# Fitting a minibinder to a nucleoside phosphorylase domain-containing protein

Target, from Neosynechococcus sphagnicola: MSALIDLILVPQGAEYQSVTQGARAVEMPNVKVLAVPVGLQPLRNYLYHWIHQDDFQKLHQPRIVIMGLCGSLQPVYGVGDGVIYRGCLSSQPSEKFQVCDSDFTARLQTRFPTLPLVTAWSSDRLMVTAQEKRHLGQTTGAAVVDMEGAAALEVLADTGASLAMVRVVSDDCHHDLPDITAALSLDGSLLPLPLALGLIRQPLAAARLIQGSWRGLTILRHLTTQLLTPDLEPS

Starting minibinder, 77 residues: FSKDDVKELAKIFKDIAKEDGDDFDEEERDLLKKIIKYLEKLIEADDDDEEKREEIREKVQELLTEFILRVLFGIPV

Modelled complex:
Amino acid sequence: MSALIDLILVPQGAEYQSVTQGARAVEMPNVKVLAVPVGLQPLRNYLYHWIHQDDFQKLHQPRIVIMGLCGSLQPVYGVGDGVIYRGCLSSQPSEKFQVCDSDFTARLQTRFPTLPLVTAWSSDRLMVTAQEKRHLGQTTGAAVVDMEGAAALEVLADTGASLAMVRVVSDDCHHDLPDITAALSLDGSLLPLPLALGLIRQPLAAARLIQGSWRGLTILRHLTTQLLTPDLEPS
Amino acid sequence: FSKDDVKELAKIFKDIAKEDGDDFDEEERDLLKKIIKYLEKLIEADDDDEEKREEIREKVQELLTEFILRVLFGIPV
């Protein structure tokens, strides 16, 4: 599997920890896992700097998988479901569709034959309410929402890298998230005091977030091990 | 928080423990057990003993925050 993938990019924090744990379960992994900031602008800034560094410049046409969690925009995609990206629409007004590498994506589909191929929406803000998520899914056709995909495709498009993406749904489109928008800083980090305030105000939404995130992170860890394991058969 | 809300919270965490118990590390399992324990204490607490109920609620909030930090952000506490 190291011959397929050179690098995994994953949002910092629990997603990075789960992907790292999944990769460590594989004997002699040749893949590097890189933690990246959360959010369209923080990720854009990070990747733009990174592609000019020697560590990136030394790579020849790297195959990069972006992994992490996502939210559902349609009822058919439930918590714990993995998805493979066809590409991303952006929250920008241009409605620009940015496409993942088709050959690399097809190899991921062979590896994960039960995962649907979907279009994602990349949002510049946390999508808190179930109603706005369903509305976005209905108006755009996007299956899932993230906060990173379009920025990665935008910055890496002209670098010779081949990009594909696999994500796991952590929140459905039927229940509101706790409003922890204030807990997400402008640099893509999490602020503990605003987080505590958001959880205190909405304990049922907080519990659902915990349940969905835990299930999503567990599946993400297993998918990472499956991705990197030679001859693993789907079951 | 109504008693029904507390019961639903307890159900959610019991379901997590039942369905995914082997996938948690020891510290996450311990936090999960504590969350369930204190939610059950809150269900059983006398409705007229507001001081005890508030003490239990504060503990639940602390445990939830710690569990989310570990699960979502990989931060040991």
């Amino acid at each position: 599997m190291s011959a397929l993938i050179d690098l995994i990019l994953v949002p910092q924090g629990a997603e990075y920890q789960s992907v790292t744990q999944g990769a460590r379960a594989v004997e002699m992994p040749n893949v590097k896992v890189l933690a990246v900031p959360v959010g369209l602008q923080p990720l854009r800034n990070y990747l733009y700097h990174w592609i000019h560094q020697d560590d990136f410049q030394k790579l020849h046409q790297p195959r990069i998988v972006i992994m992490g969690l996502c939210g559902s925009l349609q009822p058919v995609y439930g918590v714990g479901d993995g998805v493979i990206y066809r590409g991303c629409l952006s929250s920008q007004p241009s409605e620009k569709f940015q496409v993942c590498d088709s050959d690399f994506t097809a190899r991921l589909q062979t590896r994960f034959p039960t995962l649907p191929l979907v279009t994602a929406w990349s949002s510049d803000r946390l999508m808190v309410t179930a109603q706005e998520k369903r509305h976005l899914g209905q108006t755009t056709g996007a299956a899932v929402v993230d906060m990173e995909g379009a920025a990665a495709l935008e910055v890496l498009a002209d670098t010779g890298a081949s990009l594909a993406m696999v994500r796991v749904v952590s929140d459905d489109c039927h229940h509101d998230l706790p409003d922890i928008t204030a807990a997400l800083s402008l640099d893509g980090s999490l602020l503990p005091l605003p987080l505590a305030l958001g959880l205190i105000r909405q304990p049922l939404a907080a519990a659902r977030l915990i349940q969905g995130s835990w299930r999503g992170l567990t599946i993400l860890r297993h998918l990472t091990t499956q991705l990197l394991t030679p001859d693993l058969e789907p079951s | 928080f109504s008693k029904d809300d507390v019961k639903e919270l307890a159900k959610i965490f019991k379901d997590i423990a039942k369905e995914d118990g082997d996938d948690f590390d020891e510290e996450e399992r311990d936090l999960l057990k504590k969350i369930i324990k204190y939610l059950e204490k809150l269900i059983e607490a006398d409705d007229d003993d507001e001081e005890k109920r508030e003490e239990i609620r504060e503990k639940v909030q602390e445990l939830l925050t710690e569990f989310i930090l570990r699960v979502l952000f990989g931060i040991p506490v």

The site on this nucleoside phosphorylase domain-containing protein was a mostly helical, largely nonpolar surface. Binder helix 1 lay along target residues P203 to R221, while helix 3 met a patch including L190, L195, L199 and I210. Residues numbered above 77 belong to the target, and lower numbers to the binder unless stated otherwise.

All structures and binding changes described here were predicted by computation, not observed in experiments. Each step mutated the best design so far, called the baseline, and was compared with it.

## The contact faces of helices 1 and 3

Step 1 changed I to V at position 68, where the isoleucine rested on target L199 and I210. The mutation left predicted binding essentially unchanged and was not kept. V68 retained both contacts and added L195, suggesting that the patch could accommodate a slightly smaller branched side chain.

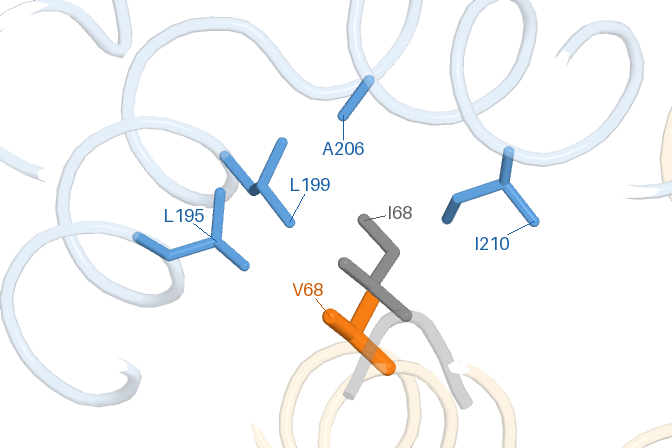
I to V at position 68, with the old side chain gray, the new one orange, and target L195, L199, A206 and I210 blue. Throughout, dashed lines are the polar contacts of just the one model drawn; the text follows the consensus of the predictions, so the two can differ.

Step 2 combined E to Q at position 19, D to E at position 20 and L to V at position 69. E19 had formed a salt bridge with target R215, while D20 touched W214 and L69 touched L195. Modelling suggested similar binding, so the baseline stayed. In a shifted pose, Q19 met W214, while E20 and V69 had no lasting contacts. New hydrogen bonds, from D15 to Q211 and D23 to W214, may have offset the losses.

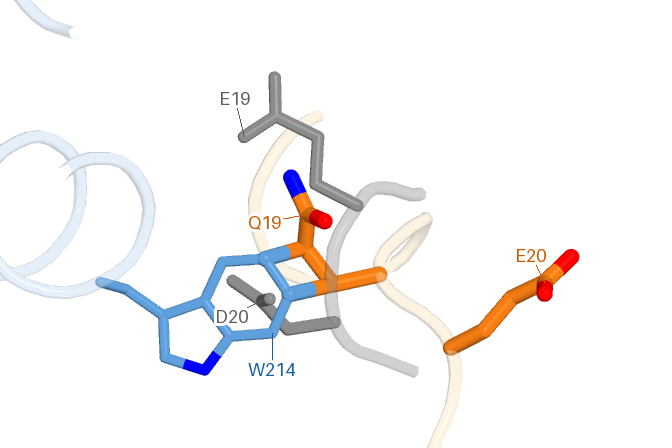
E to Q at position 19 and D to E at position 20 near target W214, with the old binder laid onto the new pose.

Step 3 changed F to V at position 13, D to P at position 15 and L to V at position 72. F13 had touched target I210, D15 grazed Q211, and L72 lay against L209 and S213. Recognition was predicted to continue much as before, and the mutations were dropped. V13 and P15 made no steady contact, but V72 added I210, so gains along helix 3 perhaps compensated.

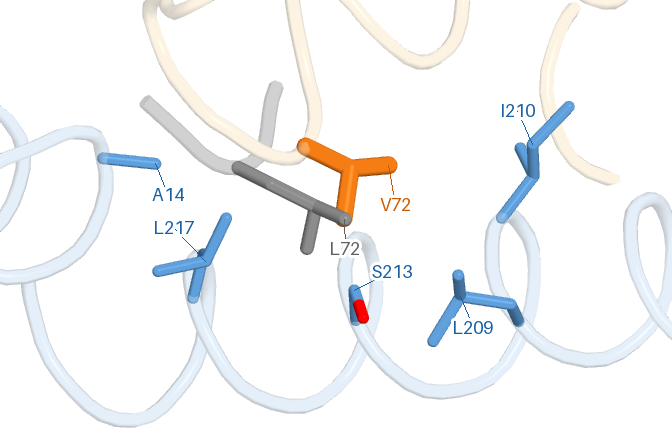
L to V at position 72, among target L209, I210 and S213.

Step 4 changed L to K at position 9, I to V at position 16 and F to N at position 24. L9 had covered target P203 and L204, I16 met Q211, and F24 met W214. Predicted binding was lower, and the baseline stood. The variant could not be placed reliably. Losing nonpolar surface was a plausible cause, though no single mutation could be blamed.

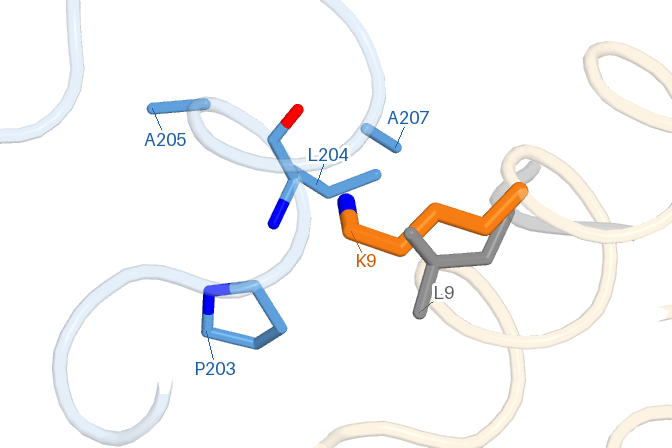
L to K at position 9 near target P203 and L204, with the variant laid onto the baseline pose.

Step 5 changed L to Y at position 9, E to K at position 19 and F to L at position 24, altering the contacts with target P203 and L204, R215, and W214, respectively. The binder was expected to bind less tightly, and the variant was set aside. Its pose was also uncertain. K19 might have repelled R215, but the other mutations could equally have been responsible.

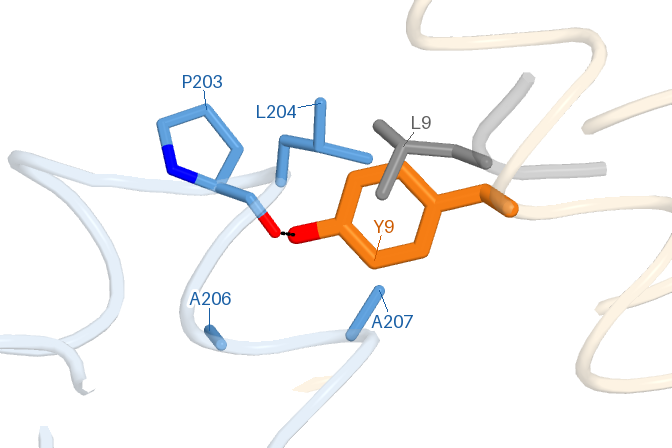
L to Y at position 9, beside target P203, L204 and A207.

Step 6 changed L to F at position 69, which had leaned on target L195. This left computed binding about the same and was not retained. The binder shifted, setting F69 against A196 and gaining contacts with I200 and P192, while F13, F67 and I68 left I210. The gains and losses apparently balanced.

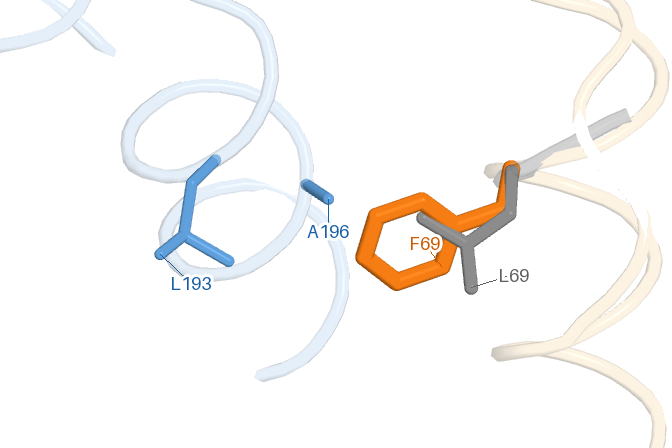
L to F at position 69 near target L193 and A196, with the old binder laid onto the new pose.

Step 7 changed I to M at position 12, I to N at position 16 and F to R at position 73. Both isoleucines had touched target Q211, I12 also met A207, and F73 lay on L190. The calculation suggested poorer binding, so the baseline remained. No trustworthy pose emerged. Polar replacements may have suited this oily surface badly, but the individual effects were not separated.

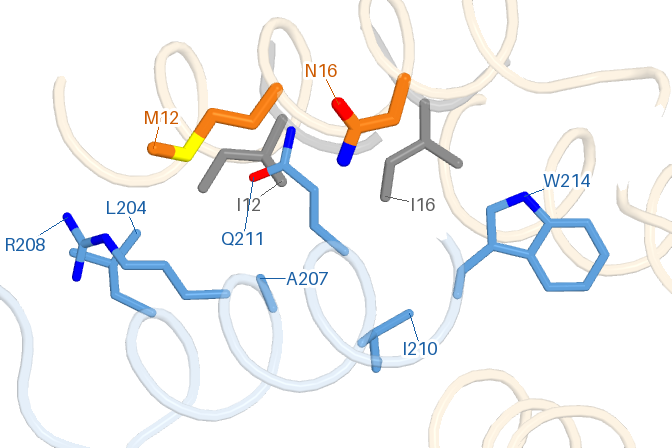
I to N at position 16 and I to M at position 12 near target A207, Q211 and W214, with the variant laid onto the baseline pose.

## Helix 3 beside target S213 and P203

Step 8 changed L to E at position 72, where the leucine sat against target L209 and S213. Recognition was predicted to improve greatly, and the variant became the baseline. E72 hydrogen-bonded to target Q17, and the binder shifted: F73 gained L199 and L209, and the G74 backbone bonded to S213, although several contacts with I210 were lost. Glutamate probably exploited polar partners that leucine could not bond to.

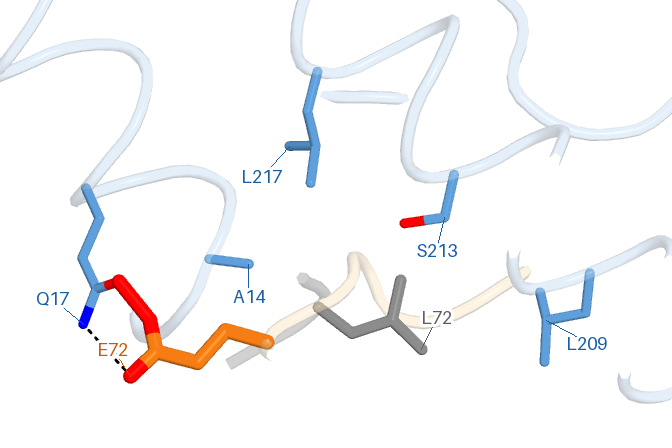
L to E at position 72, with target Q17, L209 and S213.

Step 9 changed E to Y at position 72, replacing the partner of target Q17. Predicted binding was far lower, so E72 stayed. Y72 settled on I210, the pose moved, F73 traded L199 and L209 for L190 and L191, and the G74 bond disappeared. The bulky ring seemed unable to support the arrangement that glutamate allowed.

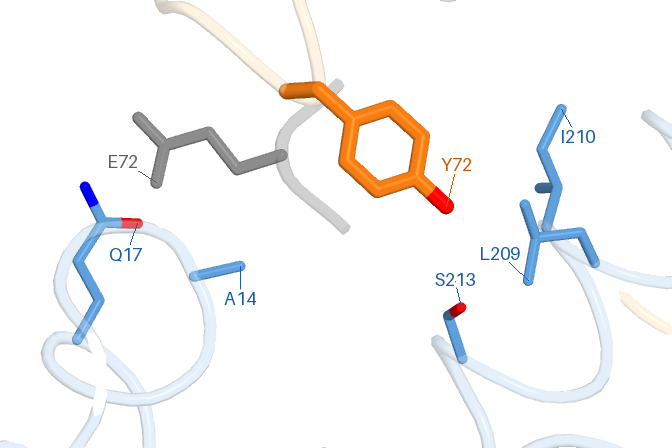
E to Y at position 72, with target Q17, I210 and S213.

Step 10 changed L to Q at position 64, where the leucine only brushed target I200 and P203. The binder was expected to bind much more tightly, and Q64 joined E72 in the baseline. Its amide hydrogen-bonded to the P203 backbone, plausibly turning a marginal contact into an anchor. As the pose adjusted, F13 regained I210, I16 reached W214 and D23 bonded to W214. E72 left target Q17 and now bonded to S213.

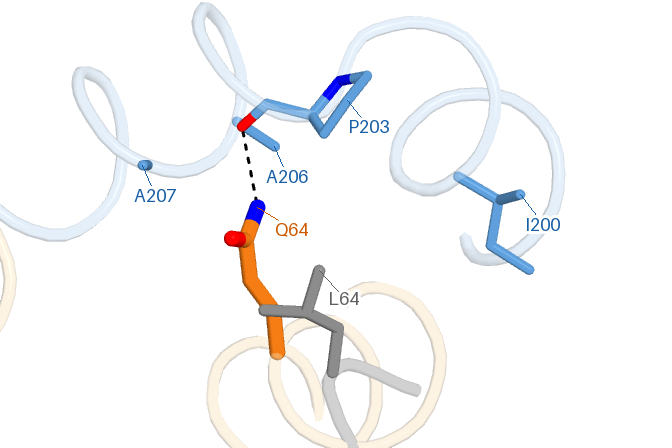
L to Q at position 64, beside target I200, P203 and A206.

## Around target I210 and W214

Step 11 changed D to Q at position 15, D to E at position 23 and E to Q at position 72. D15 had skimmed target Q211 and R215, D23 bonded to W214 and paired with R221, and E72 touched I210 and bonded to S213. The combination weakened predicted binding and was discarded. Q15 gained a hydrogen bond to Q211, but E23 and Q72 kept only their packing. Their lost polar interactions probably outweighed that gain.

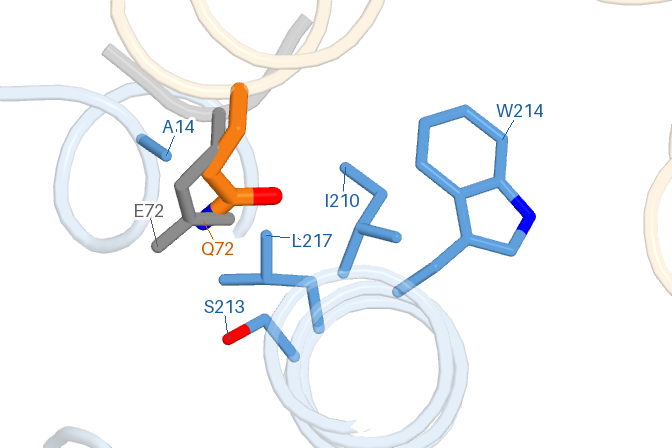
E to Q at position 72, near target I210, S213 and W214.

Step 12 changed I to F at position 68, then nestled among target L199, A206 and I210. Modelling pointed to poorer binding, so I68 remained. F68 kept those partners and added A207, but L69 lost L199, and V71 and E72 lost I210. Despite gains further along the chain, the larger ring may have displaced its neighbours.

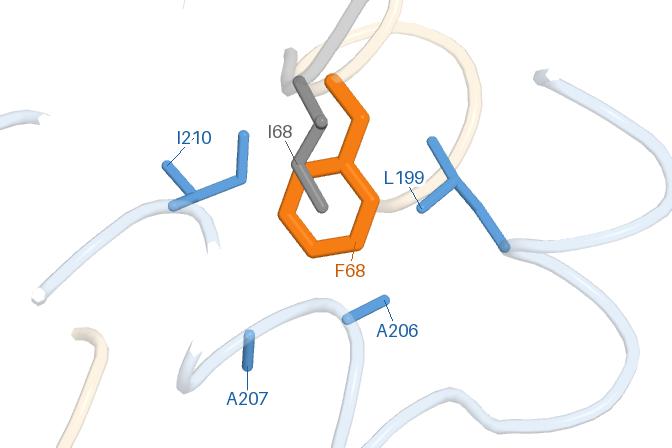
I to F at position 68, among target L199, A206, A207 and I210.

Step 13 changed D to A at position 23, whose carboxylate had a hydrogen bond to target W214 and a salt bridge with R221. Recognition was predicted to deteriorate, and D23 was kept. A23 still touched W214 but could form neither polar interaction, which likely explained the decline. I16 also lost contact with W214.

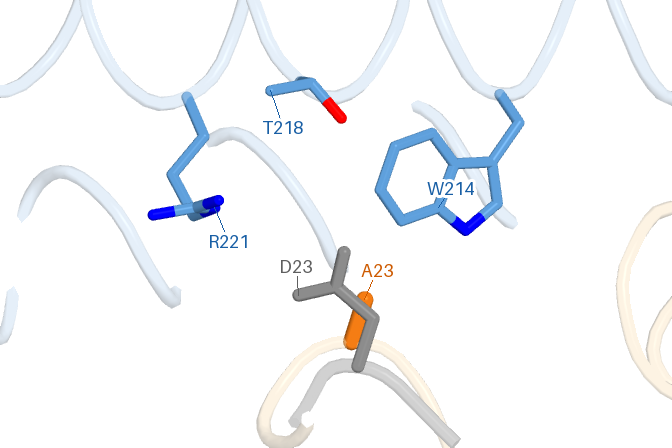
D to A at position 23, beside target W214, T218 and R221.

Step 14 changed E to D at position 8 and I to L at positions 16 and 68. E8 had touched target L204 and paired with R208, I16 met Q211 and W214, and I68 met L199, A206 and I210. Computed binding was much lower, and the baseline held. D8 kept the salt bridge but lost L204, L16 lost Q211, and L68 lost L199. Side-chain shape apparently mattered even with the chemistry conserved, although each mutation's share was unknown.

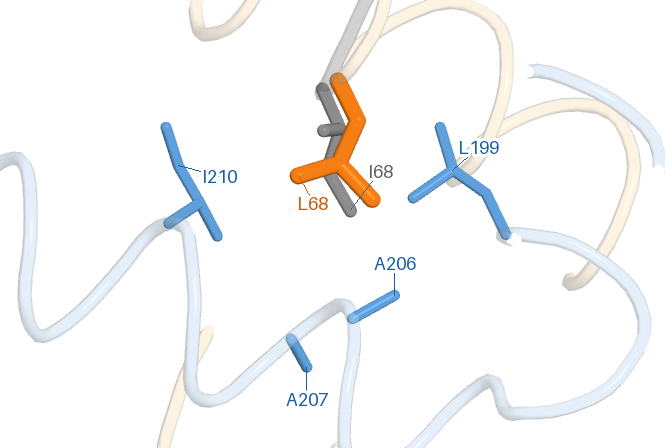
I to L at position 68, among target L199, A206 and I210.

## The flank of helix 3 and the length of helix 1

Step 15 changed E to K at position 66, which had no persistent contact with the target. The binder was expected to bind about as tightly, and the mutation was not adopted. K66 also stayed clear of the target, presumably the reason that reversing the charge mattered little.

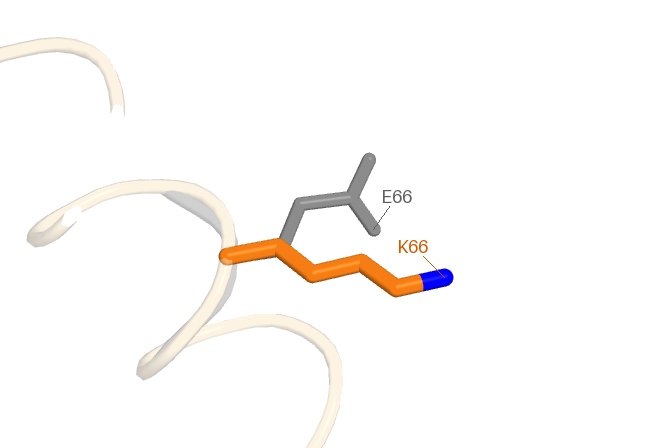
E to K at position 66, with no target residue close enough to draw.

Step 16 changed I to L at position 12, which lay against target A207 and Q211. This sharply weakened predicted binding, so I12 stayed. L12 kept both partners and added R208, while D23 lost its bond to W214 and E72 left I210. Different branching may have disturbed the seating of helix 1, but the contacts did not explain so large a drop.

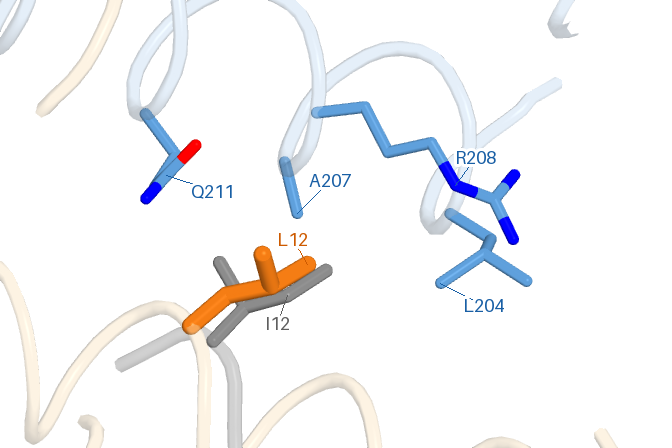
I to L at position 12, beside target A207, R208 and Q211.

Step 17 changed F to L at position 1, I to L at position 16 and D to H at position 20. F1 had rested on target P203, I16 met Q211 and W214, and D20 only grazed W214. The calculation suggested better binding, and all three mutations entered the baseline. L1 kept P203, L16 lay on I210 and W214, and H20 packed against W214 while hydrogen-bonding to T218. These contacts may have outweighed losses that included the D23 bond to W214, but no mutation was tested alone.

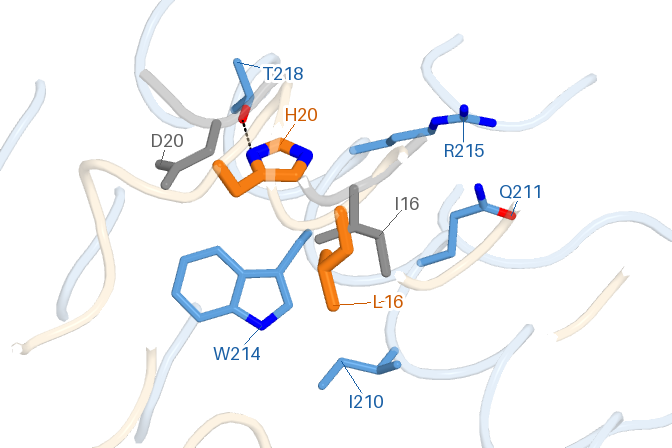
I to L at position 16 and D to H at position 20, with target I210, W214 and T218.

## The interface as a whole

The best design carried L1, L16, H20, Q64 and E72, and was predicted to bind far better than the starting minibinder.

Its sequence: LSKDDVKELAKIFKDLAKEHGDDFDEEERDLLKKIIKYLEKLIEADDDDEEKREEIREKVQELQTEFILRVEFGIPV

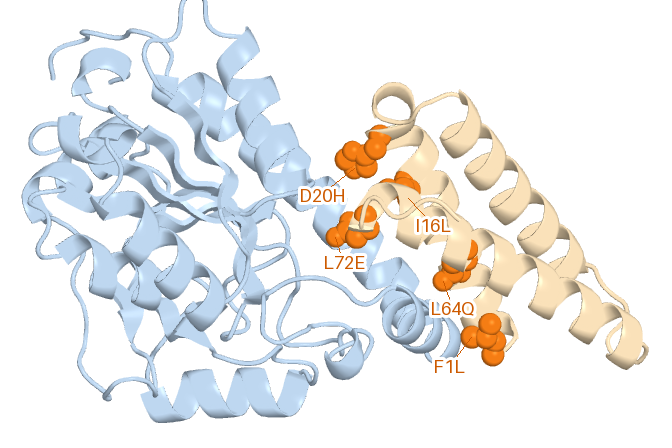
The whole final complex, with the target pale blue, the binder pale orange and the side chains that differ from the start as orange spheres.

The predictions favored a nonpolar core bordered by well-placed hydrogen bonds. The clearest gains came from Q64, bonded to the target P203 backbone, and E72, ultimately bonded to S213. In the core, I68 sat among L199, A206 and I210, where a compact, beta-branched side chain suited best, while L69 and F73 covered the patch around L195 and L199.

On helix 1, the predictions favored isoleucine at position 12 and aspartate at position 23. L16 and H20 beside W214 were supported only as a set with L1. E8 and E19 paired with target R208 and R215, although the latter bridge was dispensable in one combination.

The single mutations to avoid were leucine at position 12, alanine at 23, phenylalanine at 68 and tyrosine at 72. Combinations that put polar or charged residues at nonpolar positions 9, 16, 24 or 73 were also predicted to bind less well, though the blame could not be assigned to any one position.